# Designing a minibinder against a STAS/SEC14 domain

How do you get a grip on a β-strand? Its backbone offers hydrogen bonds, but water offers them too, so a binder must also suit the side chains along the way. Here those ranged from tiny to aromatic to charged, with a helix close by. The target was a STAS/SEC14 domain-containing protein from Xanthomonadaceae.

Target sequence: MEQKDYSIAFARLNGGLSATVRGERTLGNTVAYWERILEQIREQRPRWVYLCDLLSGDELAISEWRALVETMKGRGLEGLRIAHVKPNGMDHLEYCEIFAREAGIDARAFSDAGVADRWLRYGVDEESA

Starting binder: MKLIVKVYKGKKFLDEFEVDADKITEEDYKKMLKMFRKNGFKIKDLEEAKEMIEMAVYMMKNLGAKPVNIEQKDYSILFYDEEEN

This is the structural model for those sequences.
Amino acid sequence: MEQKDYSIAFARLNGGLSATVRGERTLGNTVAYWERILEQIREQRPRWVYLCDLLSGDELAISEWRALVETMKGRGLEGLRIAHVKPNGMDHLEYCEIFAREAGIDARAFSDAGVADRWLRYGVDEESA
Amino acid sequence: MKLIVKVYKGKKFLDEFEVDADKITEEDYKKMLKMFRKNGFKIKDLEEAKEMIEMAVYMMKNLGAKPVNIEQKDYSILFYDEEEN
């Protein structure tokens, strides 16, 4: 597993945890930064997680997505709302949501930060009026 | 606001920089980039350093972040407002 440099910025916002990740998209980097997110969740017990994904490069293969989600089972993500915001190309968004659902994780992918914020705070459909 | 920037390896304090977040000069950005690189951060160029610093400042000023912590392996950069400590 090739490990390359990545960076992750953490902030506490209104009882939630914000994380912004930059670097190259590899399975190794993705596993590594999720381990850091899990540690922050254990320490802070946030009500929600906002993940802004600014990684470059190709999306993970479907088998890599499955393997990643398997490492997260039973580690404190169950029942936690997780918004995965990817402003630049949302190929295979369904993999994130499908595999997270299989693991009992309430994760959703968004291209718009405002919609993600409303979902995280209220759990409501932006289209309901 | 008075921005405090501290660099760590694990829990070990390595260096710090202090600047007025409303008046960050080109020289200030260059000094911070040099500090980050000297202390283990891989940052491609000045433009990347500016983006990183400006994102932290934006989160603190506009989103109420308290504080902002950027990690790369076991190195970290902590950004905070002196009054928010």

Nothing here was measured: every structure was predicted, and every binding outcome was inferred from those models.

The starting binder laid its third strand along the target's. Binder N69 and E71 made backbone hydrogen bonds to target F10 and I8, and E71 also packed on F10 and paired with R36 on the helix. Binder I70, Q72 and M55 rested on target A9, S7 and T20, while K42 and K73 met target D5. A script chose the mutations, all in the binder, and applied each set to the current lead.

## 1. K66E/E71S

With K66E/E71S, predicted binding was reduced, and the complex could no longer be modelled reliably. Binder K66 had only grazed target R12, whereas E71 had engaged I8, F10 and R36. Serine lacks glutamate's reach and charge, making it the likelier cause, though it was not tested alone.

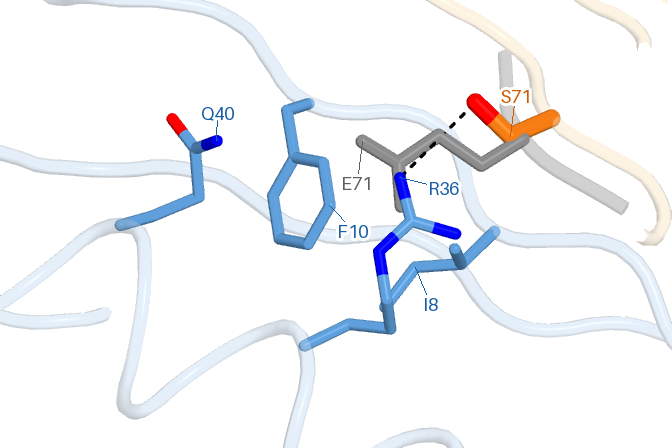
E71S near target I8, F10, R36 and Q40, with the old side chain gray, the new one orange and target residues blue. Each close-up shows one of several predicted models, with close polar atoms joined by dashes; some don't hold up in repeat predictions, and the text doesn't count them.

## 2. N69E/I70L/Q72N

The calculation disfavored N69E/I70L/Q72N. These strand positions had met target F10, A9 and S7, and now no dependable pose emerged. Leucine and asparagine suit strands less well than the residues they replaced, which may have mattered.

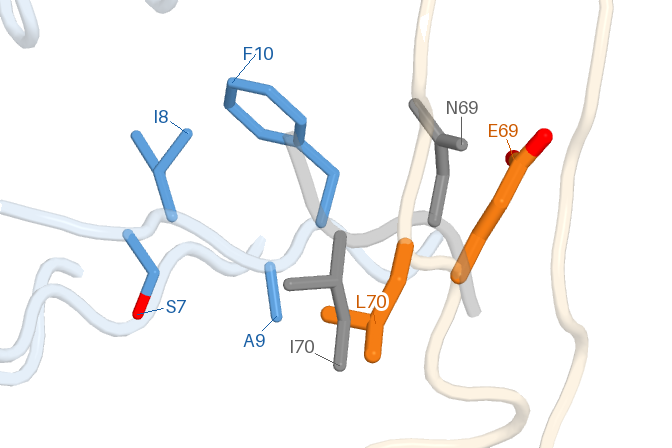
N69E and I70L beside target S7, I8, A9 and F10.

## 3. M55E/P67E

M55E/P67E had a large positive predicted effect and became the current lead. On the binder's second helix, position 55 traded packing on target T20 for a salt bridge to R22, and M59 settled against target A11. E67 only brushed the target, as proline had. But proline has no backbone NH and fits poorly in strands, so its removal may have helped too.

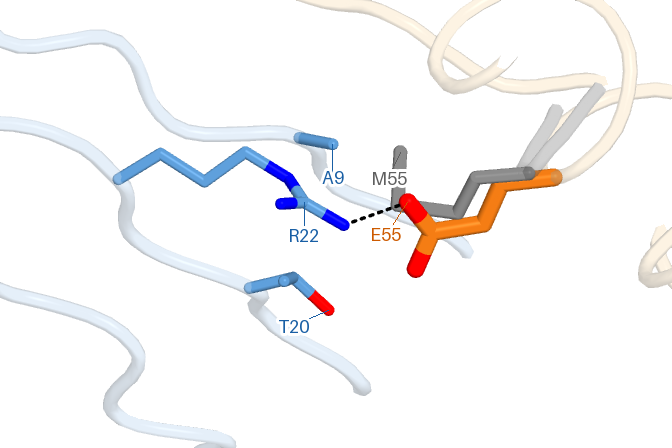
M55E with target A9, T20 and R22.

## 4. M59Q/A65V/F79I

The predicted effect of M59Q/A65V/F79I was negative. Valine in the binder's loop packed on target A11 and L13, which alanine had merely skimmed, but the more polar Q59 gave up methionine's packing on A11. Position 79 made no lasting target contact either way, so any effect there was probably on the binder's fold.

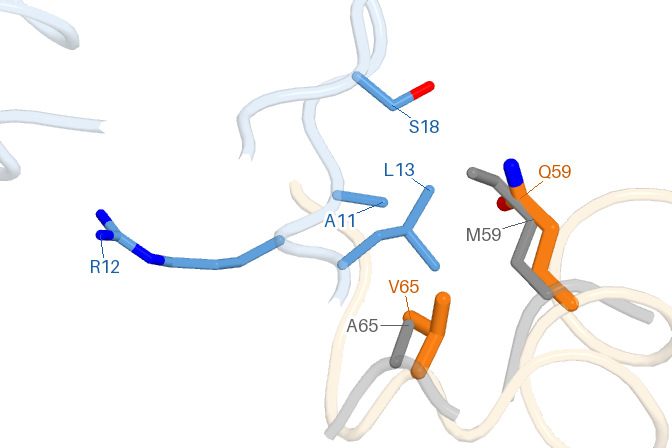
A65V and M59Q near target A11, R12, L13 and S18.

## 5. E71D/K73S

E71D/K73S sharply reduced predicted binding. Aspartate kept the backbone bond to target I8 and the salt bridge to R36 but, being a methylene shorter, no longer packed on F10. Serine in the following loop lost the salt bridge to target D5. Preserving the charge at 71 was not enough to carry this pair.

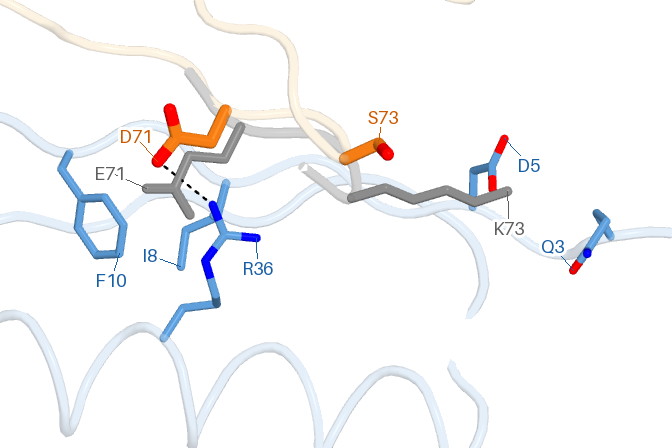
E71D and K73S with target D5, I8, F10 and R36.

## 6. G64E/A65T

G64E/A65T, both in the loop before the pairing strand, was disfavored by the calculation. T65 packed on target A11 and L13, but E64 made only glancing contacts, and binder E55 lost its bridge to target R22. The loop may have needed glycine's backbone freedom.

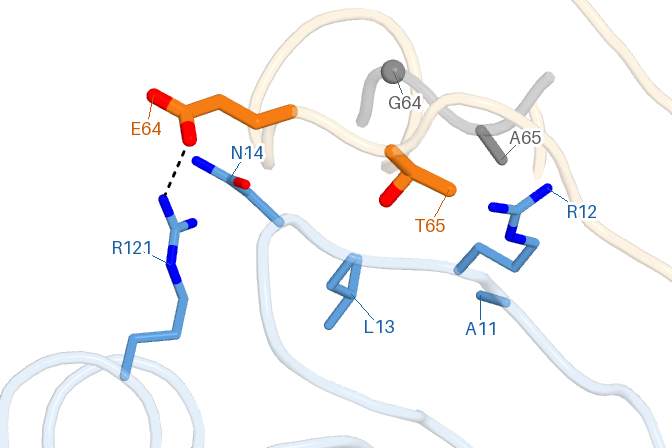
A65T and G64E near target A11, R12, L13 and N14.

## 7. M59F/N69Y/I70V

After M59F/N69Y/I70V, predicted binding was essentially unchanged, and the current lead stayed. Phenylalanine moved the contact at 59 from target A11 to L13 and S18. Y69 kept the backbone bond to target F10, and V70, β-branched like isoleucine, still covered A9. New packing by binder E55 on T20 and E71 on I8 brought no net gain.

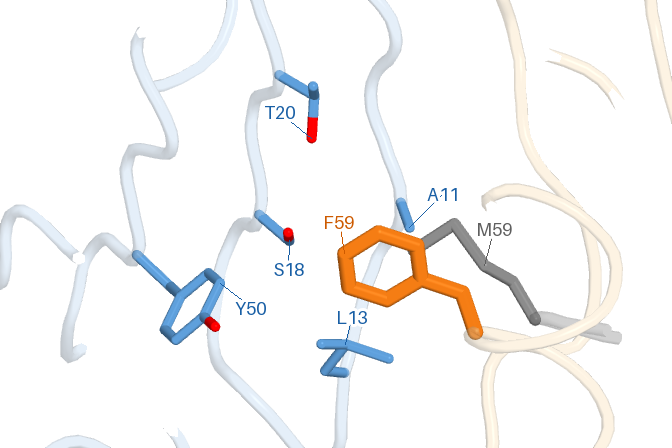
M59F with target A11, L13, S18 and T20.

## 8. I70M/E71S/Q72V

For I70M/E71S/Q72V, the predicted effect was strongly negative. The stretch that had faced target S7 through F10 was altered, and the models offered no trustworthy complex. Serine again removed the carboxylate that paired with target R36, although its neighbors could share the blame.

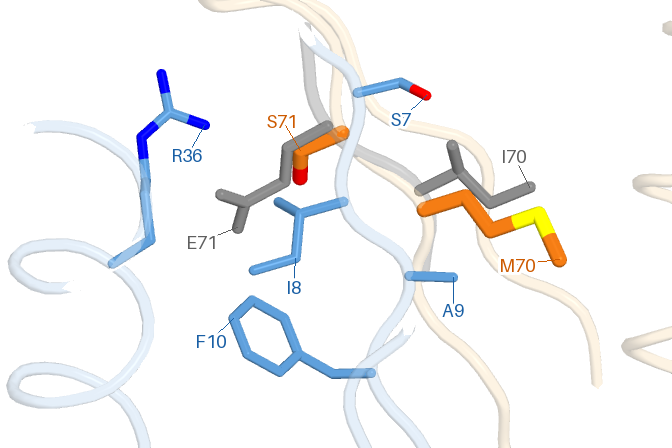
E71S and I70M near target I8, A9, F10 and R36.

## 9. A65V/E67D/Q72M

Predicted binding was improved by A65V/E67D/Q72M, which became the current lead. Where E67 had hardly engaged, D67 met target R12 with a backbone hydrogen bond, packing and a salt bridge. Binder K66 also bonded to R12's backbone and packed on R12 and N14, while V65 packed on A11 and L13.

Meanwhile, M72 only grazed target Y6 and S7, and the E55–R22 bridge and M59's packing on A11 were lost. The longer strand pairing plausibly outweighed those losses.

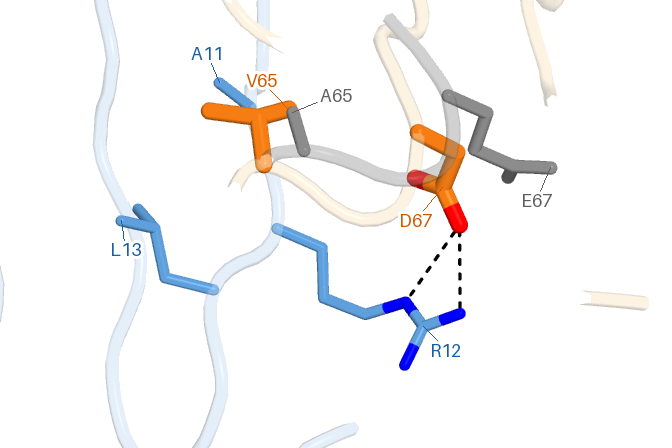
E67D and A65V beside target A11, R12 and L13.

## 10. G64V/V65Q/D67E

The calculation strongly disfavored G64V/V65Q/D67E and could not place the binder with confidence. These mutations stiffened the loop, put a polar group where valine had met target A11 and L13, and lengthened the acid facing R12. Glutamate at 67 had been workable earlier, so the loop changes may well have contributed.

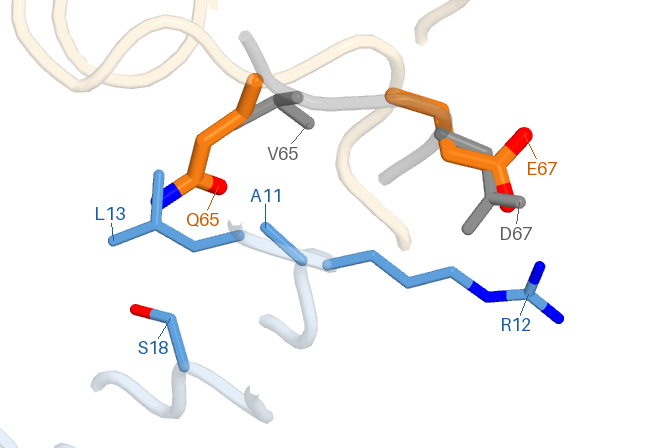
V65Q and D67E near target A11, R12, L13 and S18.

## 11. E55W/D67Q/E71W

E55W/D67Q/E71W brought a large reduction in predicted binding, leaving no credible pose. Binder E55 had already drifted from the target, but D67 and E71 had paired with target R12 and R36. Neither glutamine nor tryptophan could replace those charges, and the bulky rings may have added crowding.

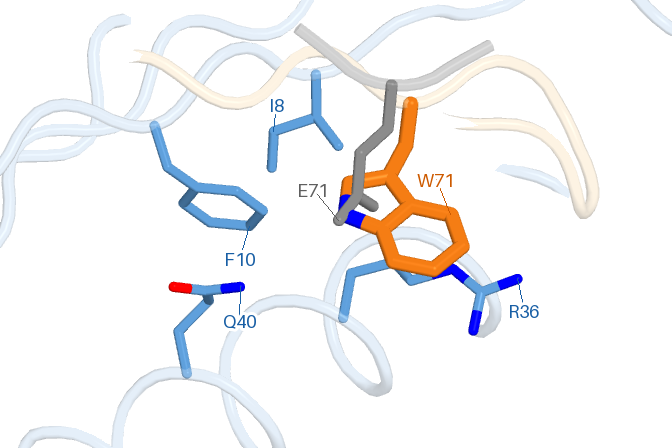
E71W with target I8, F10, R36 and Q40.

## 12. M59F/L63F

With M59F/L63F, on the binder's second helix, the predicted effect was markedly negative. F59 lost even a light touch on target A11, and F63 skimmed L13 as leucine had. Binder K66 stopped packing on target N14, and D67 on R12. Since F59 had been tolerated in step 7, F63 or the combination may have disturbed this end of the strand.

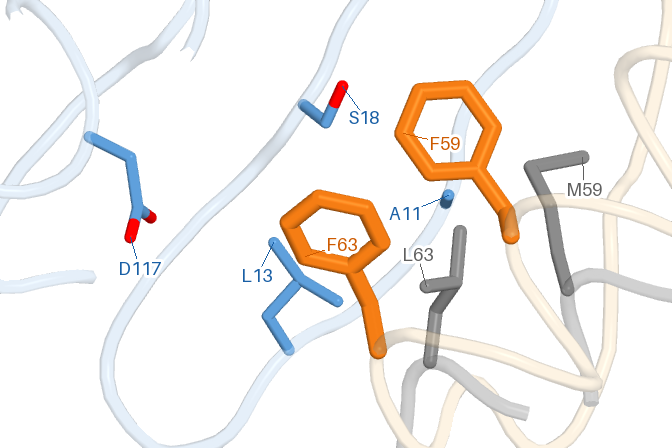
L63F and M59F near target A11, L13 and S18.

## 13. V65A/K66Y/N69K

V65A/K66Y/N69K was favored by the calculation and became the current lead. Y66 kept the backbone bond to target R12 and packed across R12, N14 and now L13, while A65 relinquished valine's packing. K69 held the backbone bond to target F10 but brought a positive charge near R36. The broad tyrosine ring, which also removed a positive charge beside R12, seemed the best explanation, though it was not isolated.

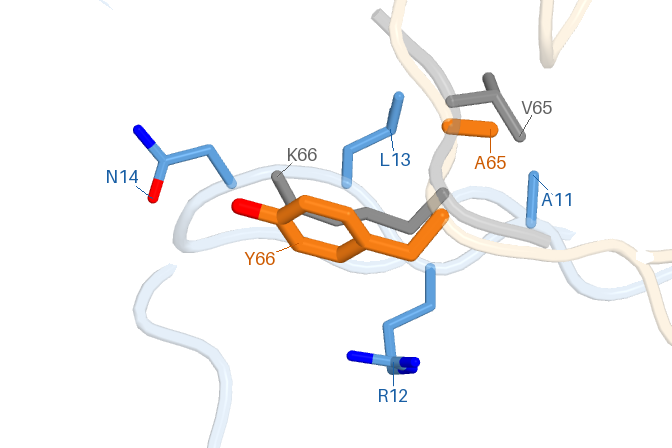
K66Y and V65A with target A11, R12, L13 and N14.

## 14. K42F/K69I

K42F/K69I left predicted binding about the same, so it was not kept. Isoleucine removed the like charge near target R36 and preserved the backbone bond to F10. Loop position 42 stayed clear of the target with either residue. The repulsion had apparently cost little.

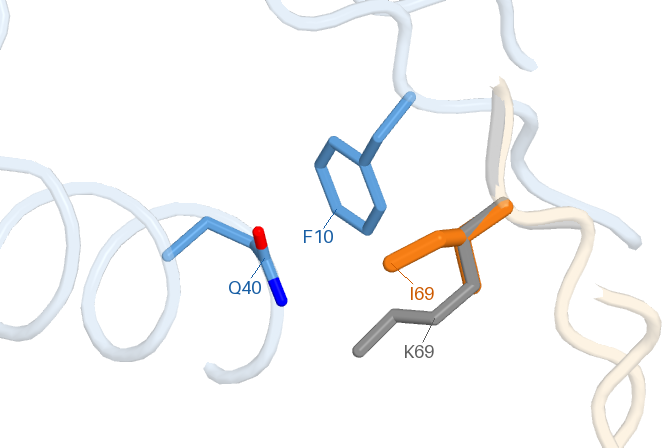
K69I near target F10 and Q40.

## 15. K42R/K73Q

The predicted effect of K42R/K73Q was neutral, and the current lead remained. Glutamine lost K73's packing and salt bridge with target D5, while binder R42 formed a new bridge to that aspartate. One cation may simply have substituted for the other.

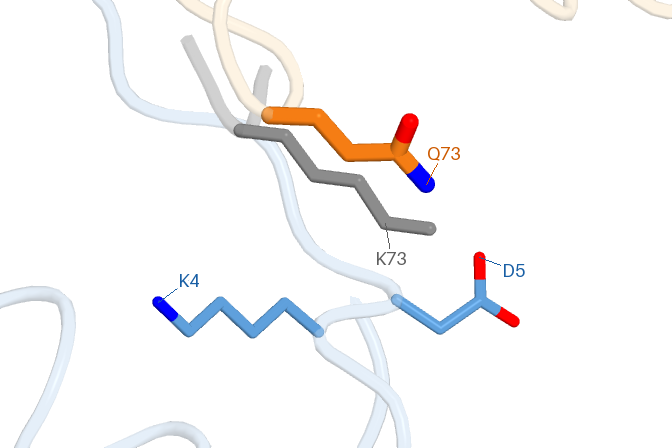
K73Q beside target K4 and D5.

## 16. E48Y/Y66E/E71R

Under E48Y/Y66E/E71R, predicted binding was greatly reduced. Y48, on the second helix, gained just a faint contact with target S7. E66 formed a salt bridge to target R12 but lost tyrosine's packing on L13 and N14. R71 kept its backbone bond and reached target E39, yet put a positive charge beside R36. Binder V68 also came off target A11. The new salt bridges apparently did not repay these losses.

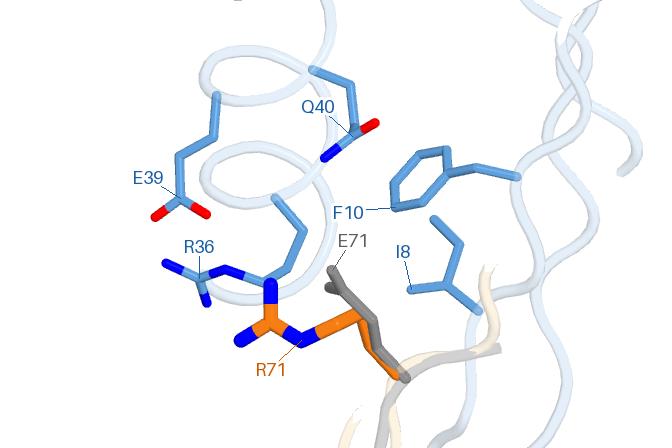
E71R with target I8, F10, R36, E39 and Q40.

## What this target wants

The best design came from step 13 and carried M55E/K66Y/P67D/N69K/Q72M. Its predicted binding was much improved over the start, with a confidently modelled interface.

Final binder: MKLIVKVYKGKKFLDEFEVDADKITEEDYKKMLKMFRKNGFKIKDLEEAKEMIEEAVYMMKNLGAYDVKIEMKDYSILFYDEEEN

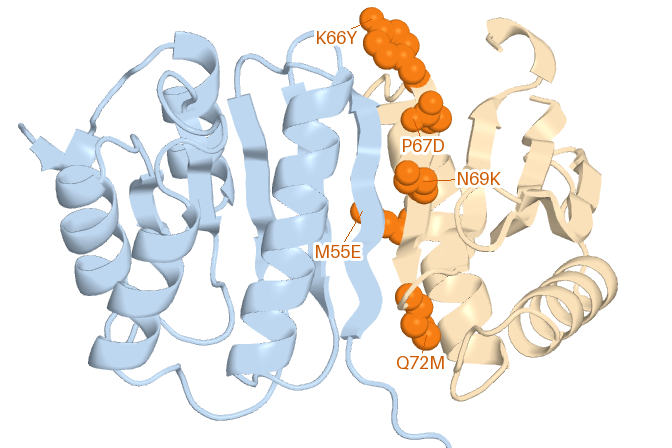
The final complex, with the target pale blue, the binder pale orange and side chains that differ from the start as orange spheres.

Because mutations came in groups, the preferences at single positions remained inferences. The predictions favored a binder strand with backbone bonds to target I8, F10 and R12, and an acid for each flanking arginine: aspartate at 67 for R12, and glutamate at 71, long enough to pack on F10 while pairing with R36. They also favored tyrosine at 66 across target R12, L13 and N14, a β-branched hydrophobe at 70 over A9, and V68 and M59 against A11. Position 69 accepted varied side chains, and a cation from either 73 or 42 could meet target D5.

The calculations disfavored every set that replaced E71 or G64, as well as paired phenylalanines at 59 and 63. Proline at 67 also looked worth avoiding. Above all, they favored extending the strand pairing to R12 while keeping the contacts with F10 and R36.